Changing an antibody side chain by side chain against CsgC

The target is the curli assembly protein CsgC from Alcaligenaceae, possibly a single domain of it. The site is a patch of strands and an adjoining loop, rich in charged side chains. The binder is an antibody Fv. Every structure and binding outcome here is computed, and none was measured.

Target sequence: MITADSDIQAWLEAASRAQPSLIVPYVRSGHQATLRYRVEASKEGRSGKSVLKQGGSVTIYPGQAVNLGTMSLTREAGDVCSVVLSLYEKEKIVGNYRFDCPQISRGD

Starting antibody: VH: DVQLVESGGGLVQPGGSLRLSCTVSGISVSNNLMTWVRQAPGKGLEYIGYIDYYGETDYADSVKGRFTISKDTSKNTVYLQMNSLRAEDTAVYYCARLAEALLGLDLWGQGTLVTVSS VL: DIQMTQSPSTLSASVGDRVTITCQSSQNVGDDYGISWYQQKPGKAPKLLIYWADELKSGVPSRFSGSGSGTEFTLTISSLQPDDFATYYCAGADYDDRVTFGQGTKLEIK

Co-folded model of the target and the binder:
């Protein structure tokens, strides 16, 4: 929960037909920040459970959208798939975001 | 105020089994990565493994296949089931929280002694 | 797997001394690998001092500092106090949440 730092925004890149398994988190901040981040992508379905974890450090300048790396997690129909992004300044949690994995839609 | 309290240590014969408990207060085991670390008498620290908030586990090679980490979120407790115990498993066993922000073990219990001897 | 080799095994020093303990990783590691330092007194659990190689844990005295990159990391105590006689461990961790400890350095009063 991050009620004190509302100028940080996070999202996942929209799904692509060319690379439907990709998960690419982005972050933007209204102030300059040096953050550590952790991304955990998980799916669960008939084939069992998969969890991918990665992280790193990033310096964000105001208004800059920054790519937090790329993960690949193949999914089947019916899988429950989510991504948790956590952001830290030193020992302090400054963001915790949960997303559904990106979905490919076909315009019908 | 965070506390981690291990229990269940004692004397056990080689080949035997023992289950350790780590009762946690102040943080939720469901939202934290919980670990076990052991220390043989007069020796250094050895990482045993973890259970994460998805319930995924991983283990050091020295205990793989013999030890199982589990948790009961309704009791806010982490367990270490130890089977096929050997003399070299004699140690103080600590539970600890791996703080994801730090990639470091920032909260520790007091430890519980397991002695494996004939 | 990455091994952490710590030196020296034992270090004798006096109150007021500057001491340095070294930890070496078996492979070059980057900023996605966490180097941490712990202090342990007899009969007690370890206490985290330094994380991410050089960040001081809150509540730890500023005479403790960490440094290093690549394969070599150091813990420095700038002016040794009576409370600092203990065993020190380095550790490395990655985002797969595996932790590897060094063998420890016992810091004894001279």
């Amino acid at each position: 929960m991050i009620t004190a730092d509302s100028d940080i925004q996070a999202w996942l890149e929209a799904a692509s037909r060319a690379q439907p398994s990709l998960i690419v988190p982005y972050v933007r901040s209204g102030h300059q920040a040096t953050l550590r981040y952790r991304v955990e992508a998980s799916k669960e379905g008939r084939s069992g459970k998969s969890v991918l974890k990665q992280g790193g450090s990033v310096t964000i300048y105001p208004g800059q959208a920054v790519n937090l790396g790329t993960m690949s997690l193949t999914r089947e129909a019916g899988d429950v798939c989510s991504v948790v992004l956590s952001l830290y300044e030193k020992e302090k949690i400054v963001g915790n975001y949960r997303f559904d994995c990106p979905q490919i839609s076909r315009g019908d | 105020d965070v506390q981690l309290v291990e229990s269940g240590g004692g004397l056990v014969q080689p080949g035997g089994s023992l289950r350790l408990s780590c009762t946690v207060s102040g943080i939720s085991v469901s939202n934290n990565l919980m670990t076990w670390v052991r220390q043989a008498p007069g020796k250094g620290l050895e990482y045993i493994g973890y259970i994460d908030y998805y319930g995924e586990t991983d283990y050091a090679d020295s205990v793989k296949g013999r030890f199982t980490i589990s948790k009961d979120t309704s009791k806010n407790t982490v367990y270490l089931q130890m089977n096929s115990l050997r003399a070299e498993d004699t140690a103080v066993y600590y539970c600890a929280r791996l703080a994801e922000a730090l990639l470091g073990l920032d909260l520790w219990g007091q430890g519980t002694l397991v002695t494996v001897s004939s | 797997d990455i091994q952490m080799t710590q030196s020296p095994s034992t270090l004798s020093a006096s109150v007021g001394d500057r001491v340095t303990i070294t930890c070496q990783s078996s492979q070059n590691v980057g900023d996605d690998y966490g180097i941490s330092w712990y202090q342990q007194k007899p009969g007690k659990a370890p206490k985290l001092l330094i994380y991410w190689a050089d960040e001081l844990k809150s509540g730890v005295p500023s005479r403790f500092s960490g440094s290093g990159s690549g394969t070599e990391f150091t813990l420095t105590i700038s002016s040794l106090q009576p409370d600092d006689f203990a065993t020190y461990y380095c550790a490395g961790a990655d985002y797969d949440d595996r932790v590897t400890f060094g063998q420890g350095t016992k810091l004894e009063i001279k």

Binder residues carry H: for the heavy chain or L: for the light chain, and unprefixed residues belong to the target. Numbering is sequential along each chain. The starting antibody faces Arg36, Arg38, Lys53, Gln54, Gly55 and Tyr88 on the strands, and Lys90 and Glu91 in the loop. Each mutant is made from and compared with the current lead, initially this antibody, and its changes are dropped unless it takes over.

The first mutant is L:Tyr51Trp + L:Tyr95Ala. Framework residue L:Tyr51 rests against Lys90 and Glu91, while L:Tyr95 in CDR-L3 covers Arg38, Gln54 and Gly55. Modelling suggests far poorer binding. No reliable pose emerges, perhaps because one ring grows too bulky or the other disappears.

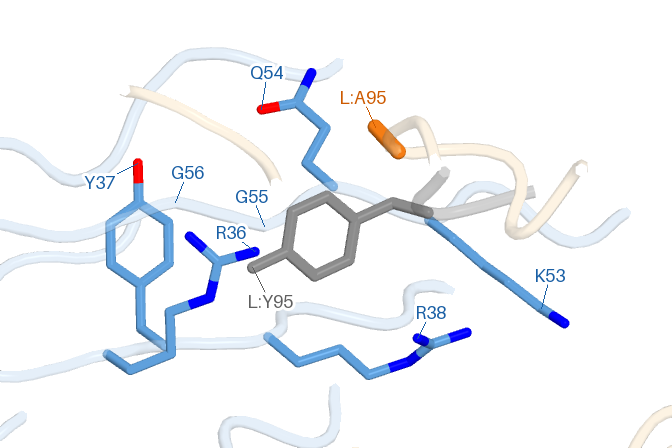
L:Tyr95Ala near Arg38, Gln54 and Gly55, with the old side chain gray, the new one orange and target residues blue. These views use one predicted model apiece and draw its polar contacts as dashes; the text follows the consensus of the predictions, so the two can differ.

L:Tyr51Arg + L:Leu56Ile + L:Tyr95Arg replaces the same tyrosines and a CDR-L2 leucine that grazes Glu91. This variant is predicted to associate much less readily than the current lead. Its placement is uncertain, but arginines near Lys90 and Arg38 could be repelled.

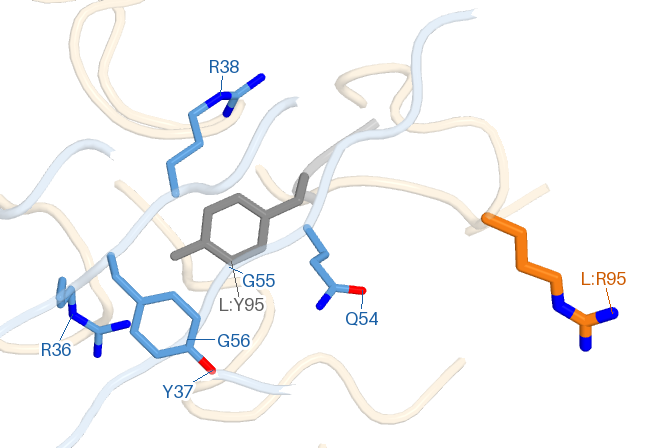
L:Tyr95Arg laid onto the earlier pose, beside Arg38, Gln54 and Gly55.

In H:Tyr50Asn + H:Leu102Ala + L:Tyr95Phe, the heavy-chain tyrosine brushes Lys53, the CDR-H3 leucine leans on Glu91, and L:Tyr95 covers its strand patch. Following these changes, the modelled complex is less stable. L:Phe95 keeps the packing and adds a backbone hydrogen bond with Arg38. Both smaller heavy-chain residues lose contact, making them the likelier cause.

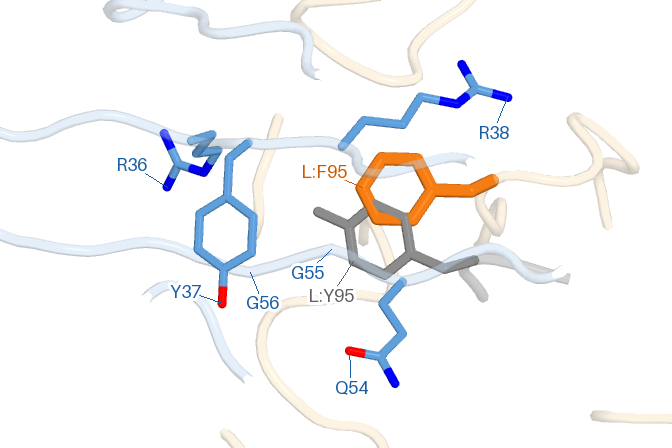
L:Tyr95Phe beside Arg38, Gln54 and Gly55.

L:Trp52Lys changes only the CDR-L2 tryptophan lying against Arg36. The computed outcome is a strongly destabilized complex. No dependable pose is found. An indole offers arginine a broad, electron-rich face, whereas lysine offers a thin chain and a like charge.

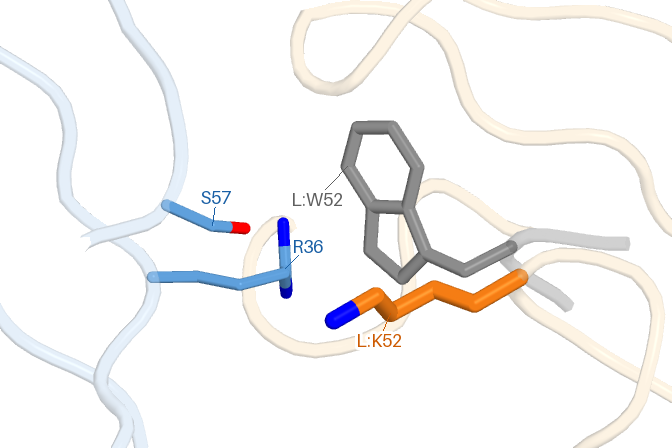
L:Trp52Lys with Arg36 and Ser57.

H:Tyr54Met + H:Ala101Thr alters a CDR-H2 tyrosine skimming Glu40, Lys49 and Val84, and a CDR-H3 alanine against Tyr88. Introduced into the binder, the pair gives a severely compromised predicted affinity. Yet methionine packs against Lys49 and Val51, and threonine still meets Tyr88, so the contacts do not explain the loss.

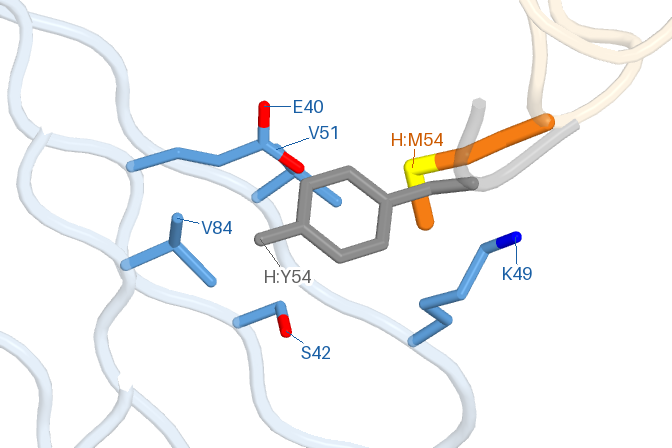
H:Tyr54Met among Glu40, Lys49 and Val51.

L:Trp52Val + L:Asp97Ser replaces the ring on Arg36 and a CDR-L3 aspartate that forms salt bridges with Arg38 and Lys53. The calculation suggests poorer binding. Valine still touches Arg36, but serine holds nothing steadily. New contacts elsewhere apparently cannot offset the lost ring and charge.

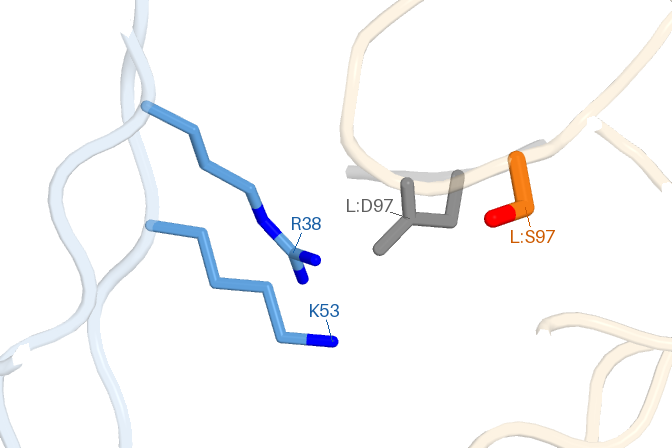
L:Asp97Ser with Arg38 and Lys53.

L:Trp52Leu exchanges the partner of Arg36 on its own. The variant is expected to associate far less readily. Leucine reaches Arg36, but CDR-H3 contacts rearrange and the H:Glu100 salt bridge to Arg38 disappears. Hydrophobic contact alone seems a poor substitute for the indole, although the contacts leave unclear why the valine-containing mutant suffers less.

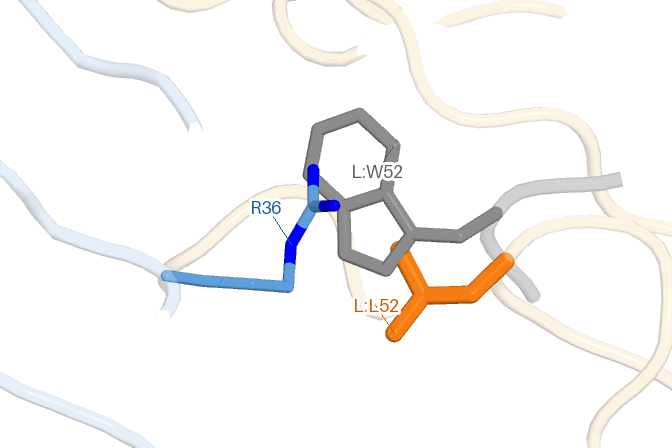
L:Trp52Leu beside Arg36.

H:Glu56Asp + L:Asp97Lys shortens a CDR-H2 acid just reaching Lys49 and reverses the charge that pairs with Arg38 and Lys53. The predicted complex is then less stable. H:Asp56 makes no lasting contact, and L:Lys97 sits near Arg38, probably turning attraction into repulsion.

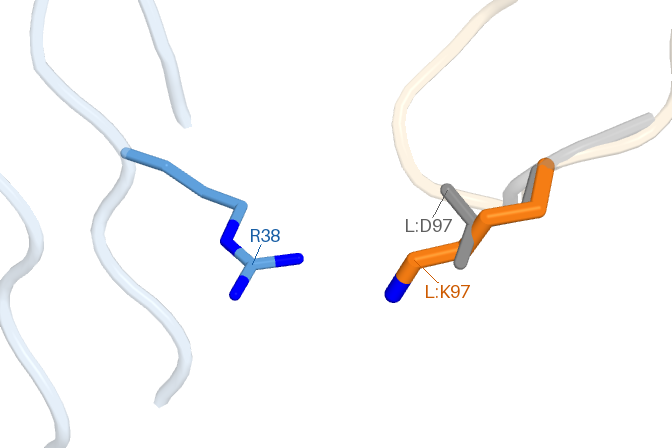
L:Asp97Lys near Arg38, with the old binder laid onto the new pose.

H:Gly55Asp + H:Ala99Ser changes residues in CDR-H2 and CDR-H3 that have no steady target contact. In the model, this stabilizes the complex, and the mutant becomes the current lead. Neither new residue engages the target, but H:Tyr54 gains a hydrogen bond to Glu40. The benefit may come through loop shape and cannot be assigned to either change alone.

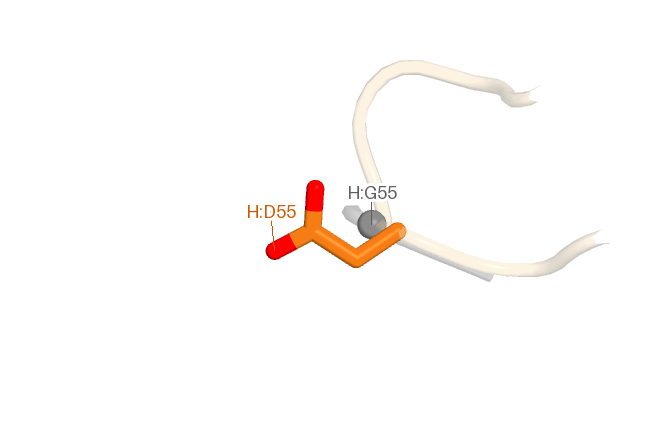
H:Gly55Asp, with no target residue close enough to draw.

L:Tyr51Glu + L:Trp52Glu puts acids in place of the rings on Lys90, Glu91 and Arg36. Predicted affinity is badly compromised. No trustworthy pose results. Charges complementary to Lys90 and Arg36 apparently cannot replace aromatic packing, and Glu91 may repel one of the acids.

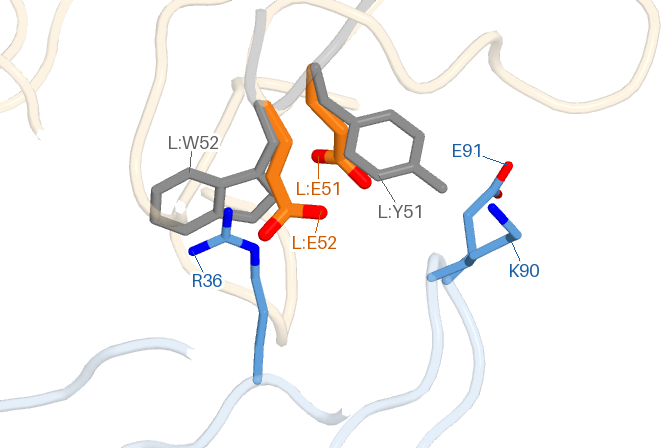
L:Tyr51Glu + L:Trp52Glu laid onto the earlier pose, with Arg36, Lys90 and Glu91.

Next comes H:Tyr54Gln + L:Asp97Leu. In the current lead, H:Tyr54 hydrogen-bonds to Glu40, packs against Glu40, Lys49 and Val51, and makes a backbone hydrogen bond with Lys49. L:Asp97 still bridges Arg38 and Lys53. Modelling points to much poorer binding. Glutamine only grazes Glu40 and leucine loses contact. H:Tyr53 also releases Glu40 and H:Asp52 loses its salt bridge to Lys53, suggesting that CDR-H2 loosens broadly.

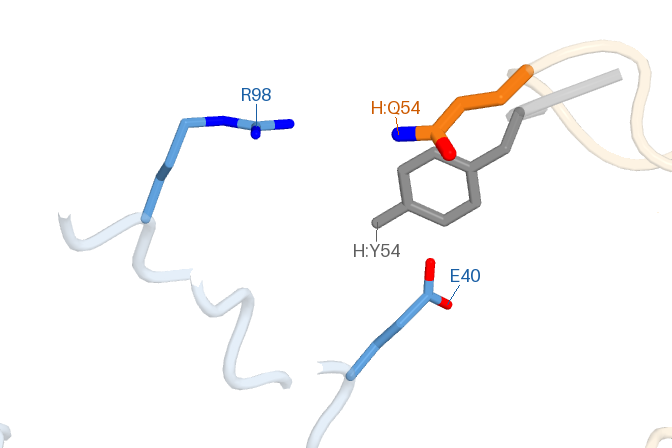
H:Tyr54Gln with Glu40 and Arg98, the old binder laid onto the new pose.

H:Tyr53Asn + H:Tyr54Met + L:Asp97Gln replaces both tyrosines that hydrogen-bond to Glu40, along with the bridging aspartate. This variant is predicted to associate less readily. Neither new heavy-chain residue stays in contact, and glutamine merely brushes Arg38. Losing polar partners on both chains is the probable cost.

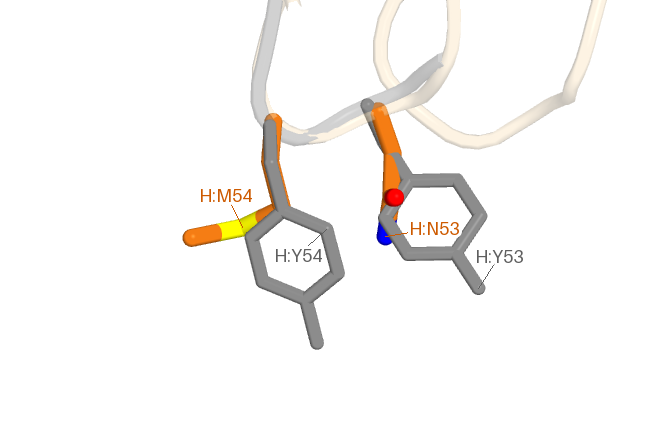
H:Tyr53Asn + H:Tyr54Met, with the old binder laid onto the new pose and no target residue close enough to draw.

H:Tyr50Glu changes the CDR-H2 ring at the edge of Lys53. Following it, the computed complex is less stable. The glutamate forms no salt bridge, H:Tyr53 lets go of Glu40, and H:Tyr54 loses its backbone bond with Lys49. The ring may help position its neighbours.

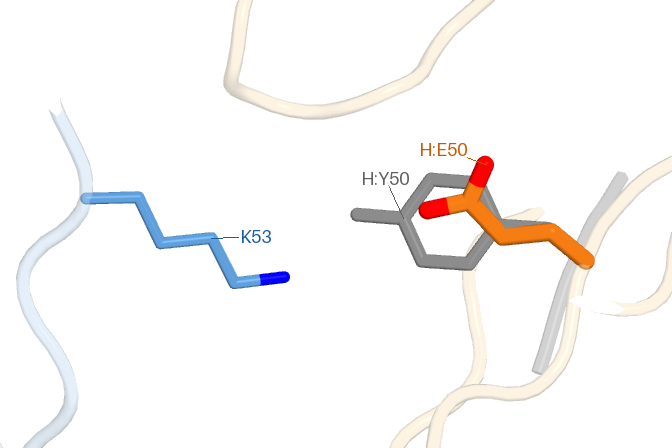
H:Tyr50Glu with Lys53.

H:Tyr54Trp + H:Leu103Phe + L:Glu55Tyr changes a partner of Glu40, a leucine skimming Arg38, and an acid paired with Lys90. The modelled result is heavy destabilization. Tryptophan packs against Glu40, Ser42 and Val51 without the hydrogen bond to Glu40, and phenylalanine still only skims Arg38. L:Tyr55 touches Lys90 but cannot form a salt bridge. Larger rings seem not to repay these polar losses.

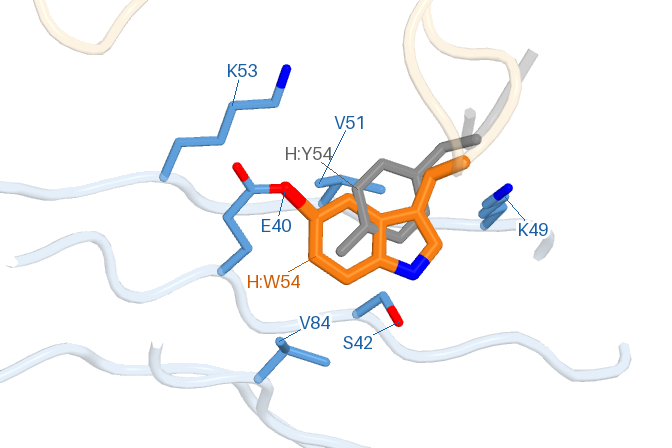
H:Tyr54Trp among Glu40, Ser42, Lys49 and Val51.

L:Trp52Asp places a short acid where the indole meets Arg36. It gives a greatly compromised predicted affinity. Aspartate hardly reaches the arginine, which trades its backbone hydrogen bond with L:Asp31 for other partners. This position appears to need breadth and shape more than opposite charge.

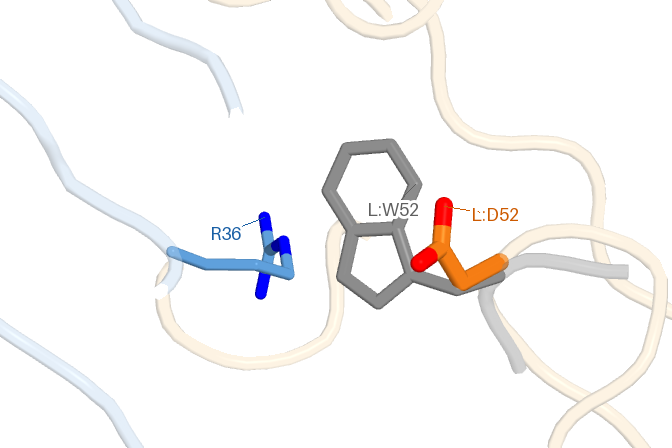
L:Trp52Asp with Arg36.

L:Tyr51Thr + L:Trp52Tyr + L:Asp97Gln alters the contacts to Lys90 and Glu91, to Arg36, and to Arg38 and Lys53. The calculation suggests far poorer binding. The pose is unresolved, and the accompanying changes leave open whether tyrosine alone could stand in for tryptophan.

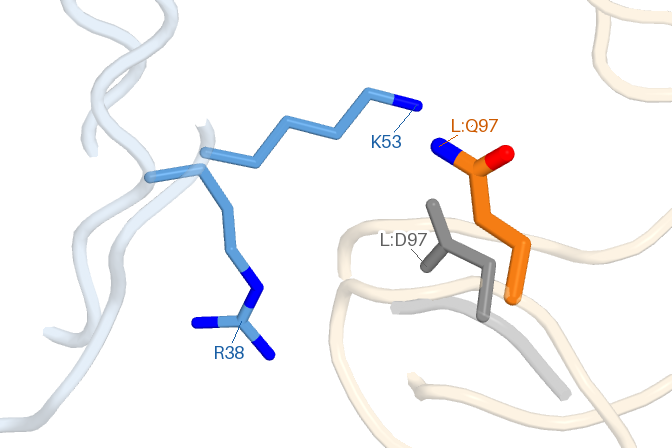
L:Asp97Gln with Arg38 and Lys53.

H:Leu33Ile changes a CDR-H1 residue with no lasting target contact. The variant is predicted to associate more readily and becomes the current lead. Isoleucine lightly touches Arg38 and H:Glu56 now packs against Val51, while H:Glu100 loses its salt bridge to Arg38. The branched side chain may adjust neighbouring loops, though the contacts explain little of the gain.

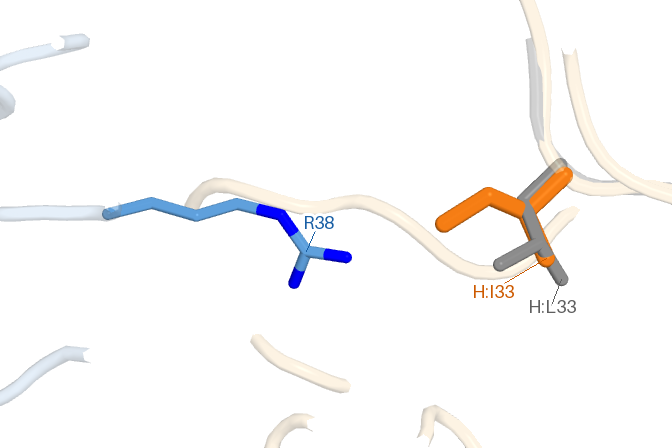
H:Leu33Ile near Arg38.

In H:Tyr53Lys + H:Glu56Gln + H:Glu100Pro, the tyrosine hydrogen-bonds to Glu40, H:Glu56 rests on Val51, and H:Glu100 lies against Arg38 but close to the like-charged Glu40. Following these changes, the modelled complex is more stable, and all three are kept. Lysine forms a salt bridge with Glu40, glutamine and proline preserve the packing, and H:Tyr50 gains a hydrogen bond to Lys53. Better charge matching around Glu40 is a plausible reason, but no change is isolated.

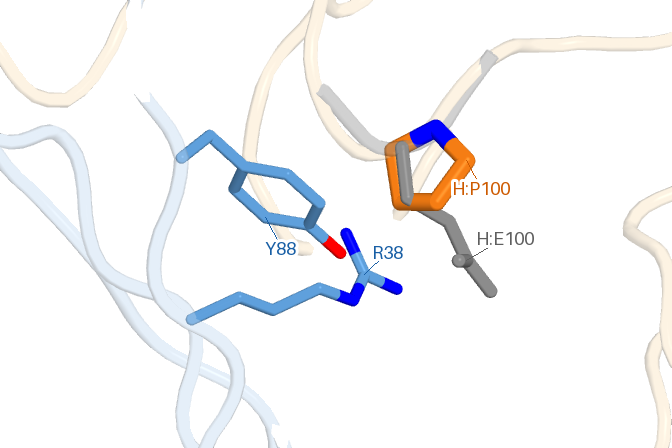
H:Glu100Pro with Arg38 and Tyr88.

The best design is therefore the starting antibody with H:Leu33Ile + H:Tyr53Lys + H:Gly55Asp + H:Glu56Gln + H:Ala99Ser + H:Glu100Pro. Its predicted binding is far better than at the start, and its interface is modelled with confidence.

Final antibody: VH: DVQLVESGGGLVQPGGSLRLSCTVSGISVSNNIMTWVRQAPGKGLEYIGYIDKYDQTDYADSVKGRFTISKDTSKNTVYLQMNSLRAEDTAVYYCARLSPALLGLDLWGQGTLVTVSS VL: DIQMTQSPSTLSASVGDRVTITCQSSQNVGDDYGISWYQQKPGKAPKLLIYWADELKSGVPSRFSGSGSGTEFTLTISSLQPDDFATYYCAGADYDDRVTFGQGTKLEIK

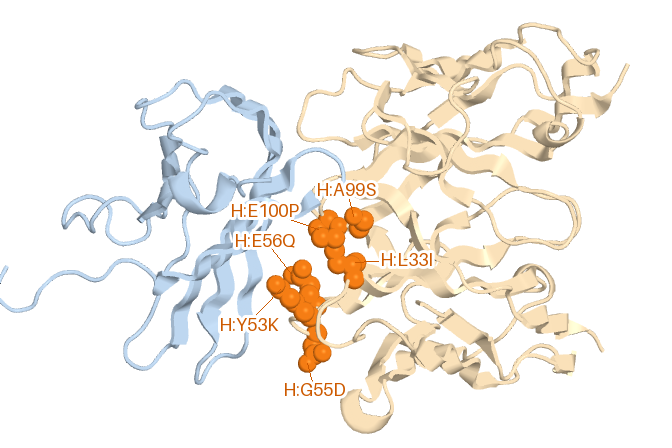
The whole final complex, with the target pale blue, the binder pale orange and side chains that differ from the start as orange spheres.

The predictions favor a binder that keeps aromatic faces against this target's long charged side chains. The clearest case is L:Trp52 on Arg36, where lysine, leucine and aspartate each cost heavily alone. They also favor L:Tyr51 against Lys90 and Glu91, a ring at L:95 over Arg38, Gln54 and Gly55, and H:Tyr54 between Glu40 and Val51, although those positions were only changed in combinations. H:Tyr50 is worth keeping beside Lys53.

Around these rings, the favored design matches charges: L:Asp97 with Arg38 and Lys53, H:Asp52 with Lys53, L:Glu55 with Lys90, L:Lys57 with Glu91, and H:Lys53 with Glu40. Neutral H:Pro100 packs against Arg38, and isoleucine is preferred to leucine at H:33. The predictions argue against trading the light-chain rings or H:Tyr50 for charges, removing the acid at L:97, and placing like charges beside Arg38 or Glu40.